The target is a bacterial cupin type-2 domain-containing protein.

Target sequence: MLWRRAGHSDDHRPRGRVKTFEAFRNLRPILLAEGLTARAVNGERITMALVDLEPHSKSPDHHHENEQLGFVVNGSIEFRVGTDTRVLHAGDSYVIPSHVPHQATAGAEGATVVDIFAPVRADWEKLERSDPAPGRWP

Starting antibody Fv, with heavy chain (HC) and light chain (LC) each numbered sequentially: VH: EVQLVESGGGLVQPGGSLKLSCAASGFTSSDYDMNWVRQAPGKGLEWVARIRNKSFGSDTYYADSVKDRFTISRDDSKNTAYLQMNNLKTEDTAVYYCARLDVNRGFSFDYWGQGTLVTVSS VL: QTVVTQEPSLTVSPGGTVTLTCGSSTGVITDLGNVNWVQQKPGQAPRGLIGSISNRSSGTPARFSGSLLGGKAALTLSGVQPEDEAEYYCLLRVAKNYVFGGGTKLTVL

In silico complex, binder last:
Amino acid sequence: MLWRRAGHSDDHRPRGRVKTFEAFRNLRPILLAEGLTARAVNGERITMALVDLEPHSKSPDHHHENEQLGFVVNGSIEFRVGTDTRVLHAGDSYVIPSHVPHQATAGAEGATVVDIFAPVRADWEKLERSDPAPGRWP
Amino acid sequence: EVQLVESGGGLVQPGGSLKLSCAASGFTSSDYDMNWVRQAPGKGLEWVARIRNKSFGSDTYYADSVKDRFTISRDDSKNTAYLQMNNLKTEDTAVYYCARLDVNRGFSFDYWGQGTLVTVSS
Amino acid sequence: QTVVTQEPSLTVSPGGTVTLTCGSSTGVITDLGNVNWVQQKPGQAPRGLIGSISNRSSGTPARFSGSLLGGKAALTLSGVQPEDEAEYYCLLRVAKNYVFGGGTKLTVL
Repeated sequence: MLWRRAGHSDDHRPRGRVKTFEAFRNLRPILLAEGLTARAVNGERITMALVDLEPHSKSPDHHHENEQLGFVVNGSIEFRVGTDTRVLHAGDSYVIPSHVPHQATAGAEGATVVDIFAPVRADWEKLERSDPAPGRWP
Repeated sequence: EVQLVESGGGLVQPGGSLKLSCAASGFTSSDYDMNWVRQAPGKGLEWVARIRNKSFGSDTYYADSVKDRFTISRDDSKNTAYLQMNNLKTEDTAVYYCARLDVNRGFSFDYWGQGTLVTVSS
Repeated sequence: QTVVTQEPSLTVSPGGTVTLTCGSSTGVITDLGNVNWVQQKPGQAPRGLIGSISNRSSGTPARFSGSLLGGKAALTLSGVQPEDEAEYYCLLRVAKNYVFGGGTKLTVL
């Protein structure tokens, strides 16, 4: 068993991983698309992201190999997954199977969601990050 | 039928000013972002400025080459976007196009005007 | 400062297939990329072909398709027609700005 000092700068940890415990507020947001930013935590096989959507913002209609599960924490989203469209509010969840096209539109108050991807979103590792800023939640 | 018609181009001396208009018809302009794109003679396209739709507070963004000299604006009651160009330089000589950005259908620059020529020379 | 790179020119025979690419100097284009393809024929105003990587604008012929290819955007023309001879620009959103590529001049034989 390999012991390491907890909470200190441990250069042996892979880049792009956060500490075992981390506040999303301390993470540098990724600009995913106009009006969409993500604070992401990567495990070995899974990405968990807190995504803020500005009021009325729209994701591109897109798809990816990753299976995606998520739920709305705050605000509202009109979400199309495949051919199904529904308005989701806080506490509502969604499942997006691999390669299924989807598109989201935030309501007038904006939205915050948690998205979970498997496998990890390796394509996000090379994206530019901005300085920390207050998110829409918590 | 969606149409965009630019006007206000012409010959101007360096340091001068011009105001371009983009008159829209066939759609509700307040629902769309409007953009100015220019093309210098024999050159490619260069994005100049963007004004967001009403839902985004009509926020404005500019290319570095024109920042602080150009101002994009809109009057949605007239279905018209504008580009105020101040302190013009010879390198601003171009055909100026307005283009609609449809954020509801693929974030596409789907409709363009025919352009208006601005010539900046002594 | 982001540079958007396209092939300067490509040649294709009528009925052939050609793929134009569009890359960013500062990153990989993802499935969330705001990529546009714009066509300009000589002496004419530009025309929007594709937004959000793959979404055809109204009136864009089905022989035009957009995709991701190895971290770049791609525009594929299948069954090229003589009227497709034009300059093709890709347009990327970089932060809050848009950046055009230098354009690809497509010559149809």

Every statement about binding here, like every structure, comes from a computed prediction and not from a measurement.

## Step 1: HC R52I

Predicted affinity decreases with HC R52I, in CDR-H2. The substitution exchanges a long, positively charged side chain for a shorter, branched hydrocarbon that cannot form salt bridges or hydrogen bonds. Neither the starting design nor the variant settles reliably on the target, so the loss cannot be traced to a particular contact. The starting design remains the parent, meaning the best design so far and the one on which the next step is built.

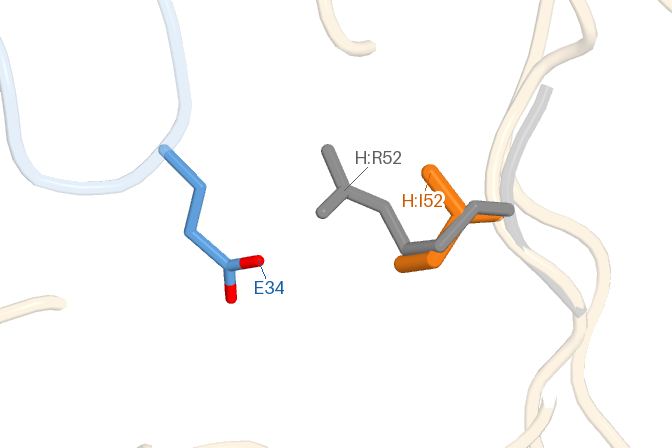
HC R52I near target Glu34, with the old binder laid onto the new pose and the old side chain in gray, the new one in orange and target residues in blue. In every panel, a dashed line is a polar contact in that particular model; the text goes by what most predictions agree on, which may be fewer bonds.

## Step 2: LC L32I

LC L32I, in CDR-L1, is predicted to diminish binding. Leucine and isoleucine have the same size and similar hydrophobicity, but isoleucine branches closer to the backbone. The result may therefore reflect a preference of shape, although the placement of both designs is too uncertain to show it. The parent keeps LC Leu32.

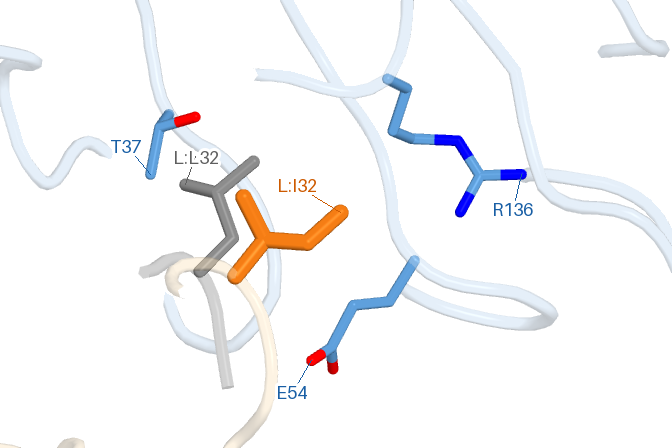
LC L32I with target Thr37, Glu54 and Arg136, the old binder laid onto the new pose.

## Step 3: LC V28Q

With LC V28Q, predicted binding is weaker. A compact, nonpolar side chain in CDR-L1 gives way to a longer and more flexible amide. There is no dependable model of either complex, so contacts offer no explanation, and the substitution is dropped.

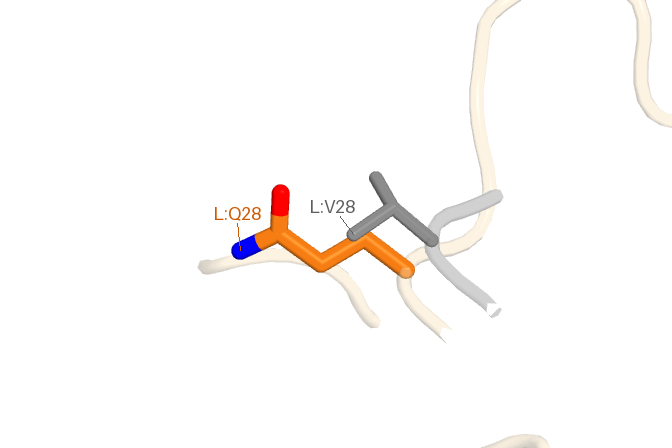
LC V28Q, with the old binder laid onto the new pose and no target residue close enough to draw.

## Step 4: LC L32M + S52H

Computed binding goes down for LC L32M + S52H. Methionine keeps the CDR-L1 position hydrophobic but makes it more flexible, while histidine puts a ring in place of a small hydroxyl group in CDR-L2. The binding geometry is unresolved before and after, and because the substitutions arrive together, neither can be blamed alone. The starting design is still the parent.

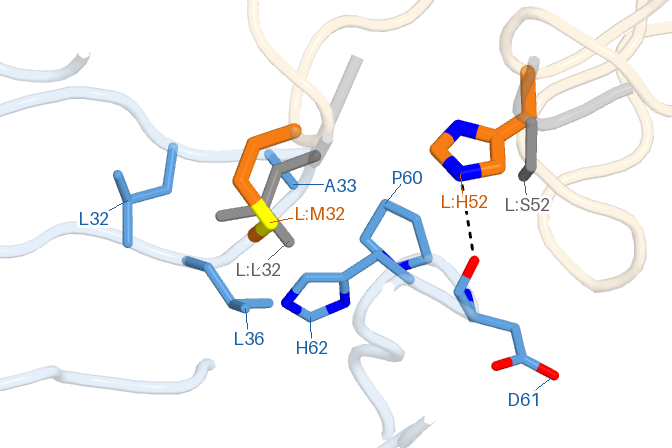
LC L32M + S52H with target Leu32, Ala33, Leu36, Pro60, Asp61 and His62.

## Step 5: HC S55I

Predicted affinity increases greatly with HC S55I. Whereas the parent has no well-defined position on the target, the variant does, and in it HC Ile55 of CDR-H2 rests against target His56.

Serine offers little surface to a histidine ring. A plausible inference is that a larger side chain reaches this target loop and helps to settle the antibody in one orientation, although this comparison does not establish that the side chain must be hydrophobic. The variant becomes the parent.

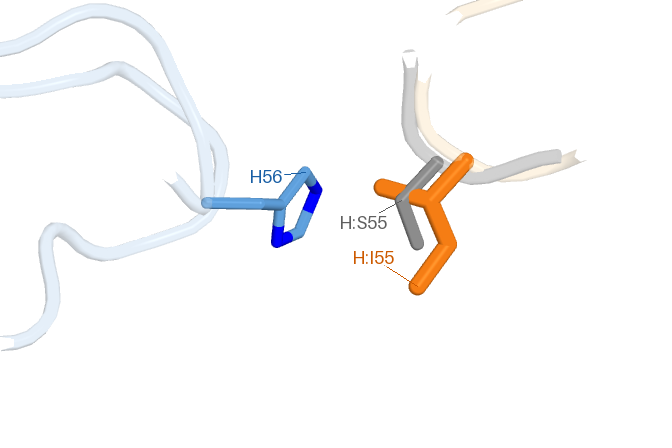
HC S55I beside target His56.

## Step 6: LC T30N + L32V

Predicted binding is far weaker after LC T30N + L32V. In the parent, LC Thr30 lies against target Asp123 and Leu127, and LC Leu32 meets target Leu32 and His62. These two CDR-L1 residues thus touch several parts of the target that are distant in sequence. The variant can no longer be placed with confidence.

Valine has less reach than leucine, and asparagine lacks the methyl group of threonine, so either could loosen the fit. Their effects cannot be separated here, and neither is carried forward.

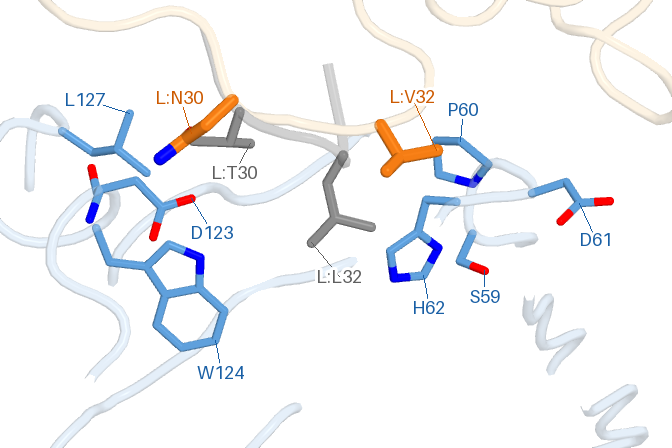
LC T30N + L32V laid onto the parent's pose, with target Ser59, Pro60, Asp61, His62, Asp123, Trp124 and Leu127.

## Step 7: HC D102N

HC D102N is predicted to diminish binding sharply. HC Asp102, in CDR-H3, has no consistent contact with the target, yet replacing its carboxylate with a neutral amide of almost the same shape leaves the complex without a reliable arrangement.

Direct contacts do not explain this. The aspartate may support the conformation of the loop or balance nearby charges within the antibody, a reminder that a residue can matter without touching the target. The parent retains it.

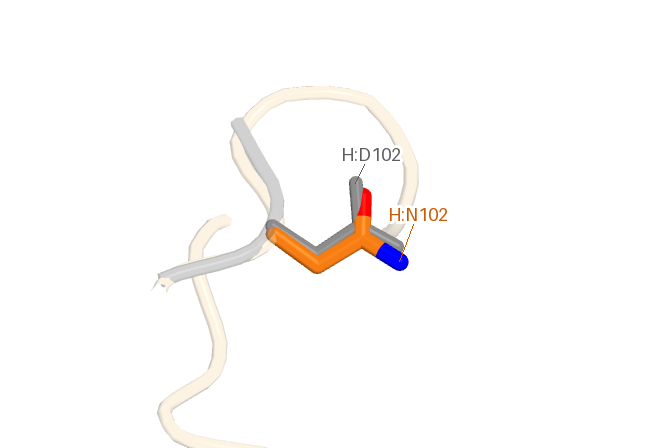
HC D102N laid onto the parent's pose, with no target residue near enough to draw.

## Step 8: HC N104Q

Computed binding goes down steeply with HC N104Q. In the parent, HC Asn104 of CDR-H3 only grazes target Lys58. Glutamine keeps the amide and adds one methylene group, and with it the antibody's position becomes uncertain.

So faint a contact hardly accounts for so large a loss. Perhaps the loop needs the amide close to its backbone, or has no room for the extra length. HC Asn104 stays.

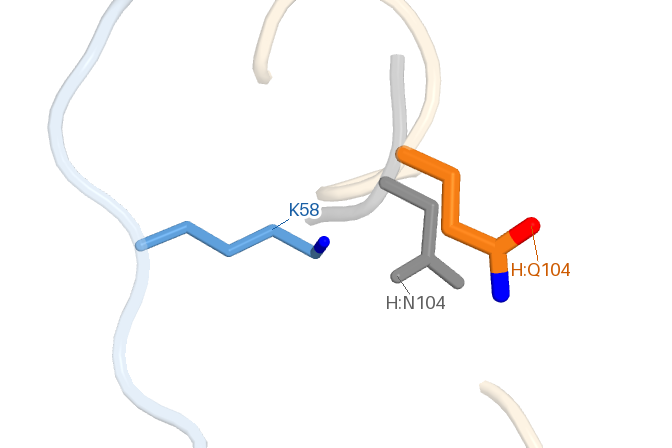
HC N104Q laid onto the parent's pose, next to target Lys58.

## Step 9: LC N34T

LC N34T is predicted to boost binding. LC Asn34, in CDR-L1, makes no lasting contact with the target, while the threonine that replaces it lightly brushes target Pro60.

Threonine is compact and has a methyl group that suits the nonpolar ring of proline. The contact is marginal, however, so a better fit within the antibody may also contribute. The new parent carries HC S55I and LC N34T.

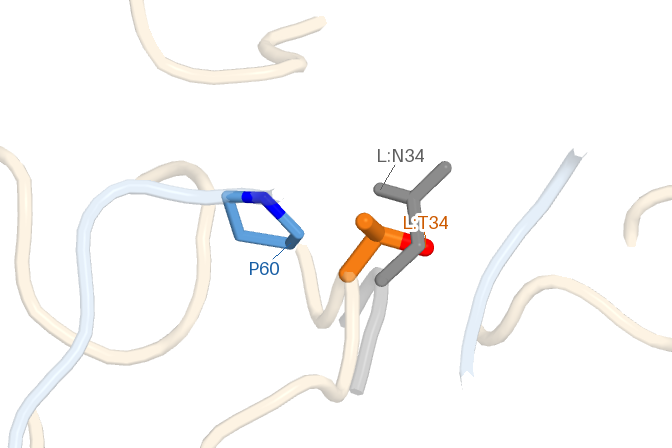
LC N34T beside target Pro60.

## Step 10: LC T34L

With LC T34L, predicted affinity decreases greatly. The leucine sits more fully against target Pro60 than threonine does, and LC Leu32 now meets that proline too. In CDR-L3, LC Arg93 gains a salt bridge to target Glu34 but loses its contact with target Ala33.

The added contacts look attractive and do not explain the loss. One possibility is that the bulkier leucine crowds the site and shifts its neighbors into a less favorable arrangement. More contact need not mean a better fit, and the parent keeps LC Thr34.

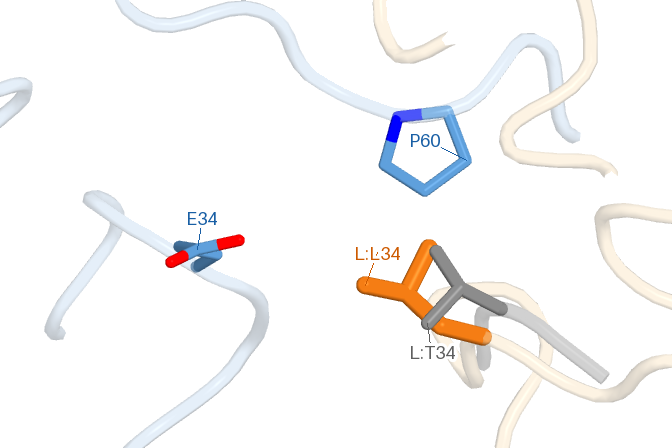
LC T34L with target Glu34 and Pro60.

## Step 11: LC A95V

Predicted binding is essentially unchanged by LC A95V. LC Ala95, in CDR-L3, just reaches target Leu31, and valine skims both target Leu31 and Glu34. Neither side chain is pressed firmly against the target, which suggests a peripheral position that has room for valine but gains little from it. The substitution is not kept.

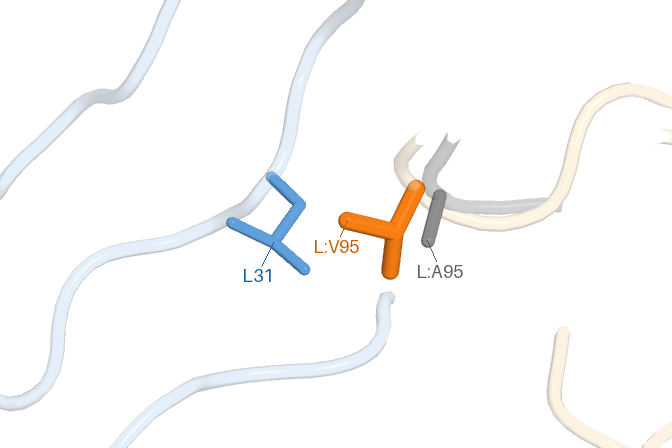
LC A95V beside target Leu31.

## Step 12: HC F56H + LC R93L

Computed binding goes up with HC F56H + LC R93L. In CDR-H2, HC Phe56 lies against target His56. The new HC His56 preserves that contact and adds a hydrogen bond to the backbone of the same target residue, something a phenylalanine side chain cannot offer. In CDR-L3, LC Arg93 contacts target Ala33 and Glu34, whereas LC Leu93 contacts only the glutamate.

The hydrogen bond is a tempting explanation, but replacing a flexible, charged arginine that forms no salt bridge to the target in the parent could also help. Neither substitution is tested alone, so the credit belongs to the pair. Both pass into the parent.

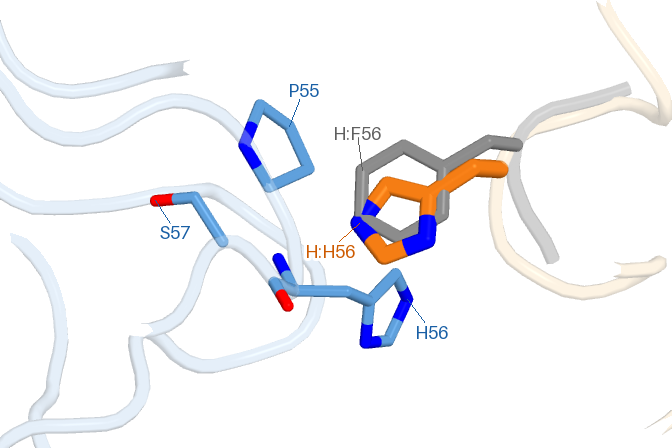
HC F56H with target Pro55, His56 and Ser57.

## Step 13: LC L93W

LC L93W leaves predicted affinity about where it is. While leucine touches target Glu34, the broad tryptophan ring spreads across target Leu31, Ala33 and Glu34. Elsewhere, HC Asn104 comes into firmer contact with target Lys58.

The position evidently has space for a large side chain, but the extra contact brings no net benefit, perhaps because accommodating the ring has a cost of its own. The parent keeps LC Leu93.

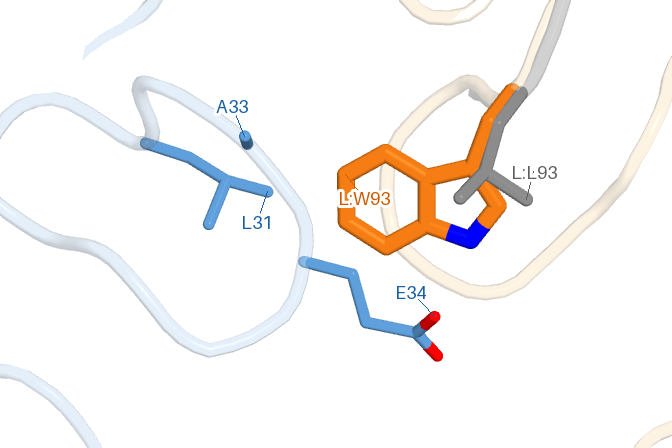
LC L93W with target Leu31, Ala33 and Glu34.

## Step 14: HC I55D

Computed binding holds roughly steady with HC I55D. Aspartate rests against target His56 as isoleucine does, despite being charged where isoleucine is hydrophobic.

This argues against a purely hydrophobic reading of step 5. Both residues are larger than serine, so reaching the target histidine may matter more than the chemistry of the side chain, though aspartate is tested in a parent that has changed since then. HC Ile55 is retained.

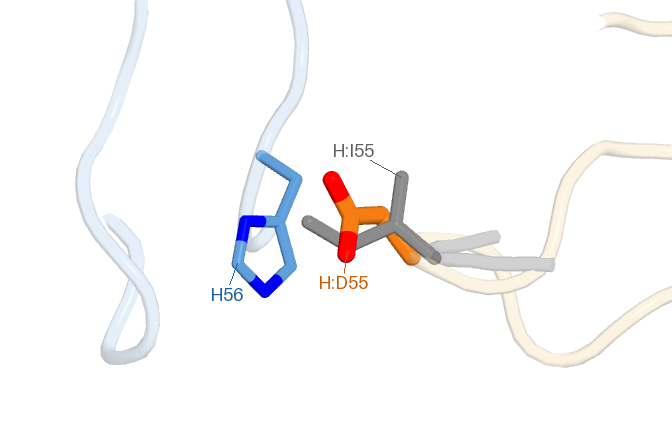
HC I55D beside target His56.

## The resulting design

The best design overall is the one from step 12, which carries HC S55I + F56H and LC N34T + R93L. Its predicted binding is far stronger than that of the starting design, and its interface is modelled with confidence.

Final sequence: VH: EVQLVESGGGLVQPGGSLKLSCAASGFTSSDYDMNWVRQAPGKGLEWVARIRNKIHGSDTYYADSVKDRFTISRDDSKNTAYLQMNNLKTEDTAVYYCARLDVNRGFSFDYWGQGTLVTVSS VL: QTVVTQEPSLTVSPGGTVTLTCGSSTGVITDLGTVNWVQQKPGQAPRGLIGSISNRSSGTPARFSGSLLGGKAALTLSGVQPEDEAEYYCLLLVAKNYVFGGGTKLTVL

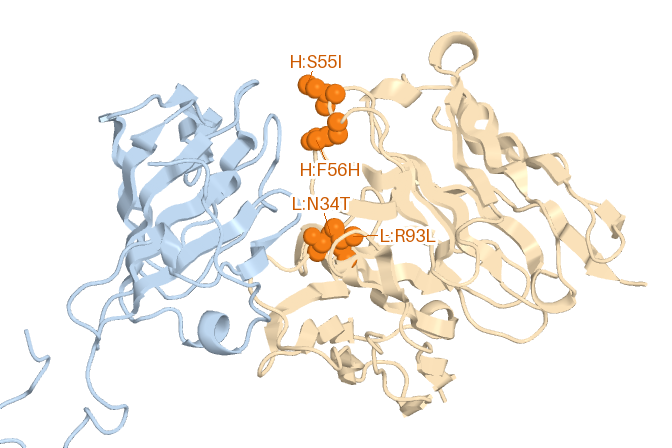
The whole final complex, with the target in pale blue, the binder in pale orange and the side chains that differ from the start as orange spheres.

## What this target wants from a binder

The predictions favor a binder that surrounds target Glu34 with positive charge. HC Arg50, HC Arg52 and LC Lys96 all form salt bridges to it in the final model, which in hindsight may explain the cost of HC R52I. LC position 93 touches the same glutamate but need not be charged, since leucine and tryptophan serve about equally.

Along the target loop from His56 to Pro60, the favored design meets target His56 with a side chain larger than serine at HC position 55, either isoleucine or aspartate. Beside it, HC His56 provides a ring that can also hydrogen bond, a choice supported only in combination with LC Leu93. HC Phe107 lays an aromatic surface over target Lys58, Ser59 and Pro60. At LC position 34, near that proline, compact threonine is preferred to asparagine and strongly preferred to leucine.

CDR-L1 carries much of the remaining interface. LC Val28 contacts target Lys126, LC Thr30 contacts target Asp123 and Leu127, and hydrophobic LC Leu32 contacts target Leu32 and His62. LC Asp31 lies against target His62 and His64 and forms a salt bridge with target Arg121, although it also sits near the like charge of target Asp123.

The predictions argue against disturbing LC Val28, Thr30 or Leu32, since every variant that alters them, singly or in a pair, fares worse. They also favor leaving HC Asp102 and Asn104 alone: these CDR-H3 residues make little or no contact with the target, yet even conservative substitutions there greatly weaken predicted binding.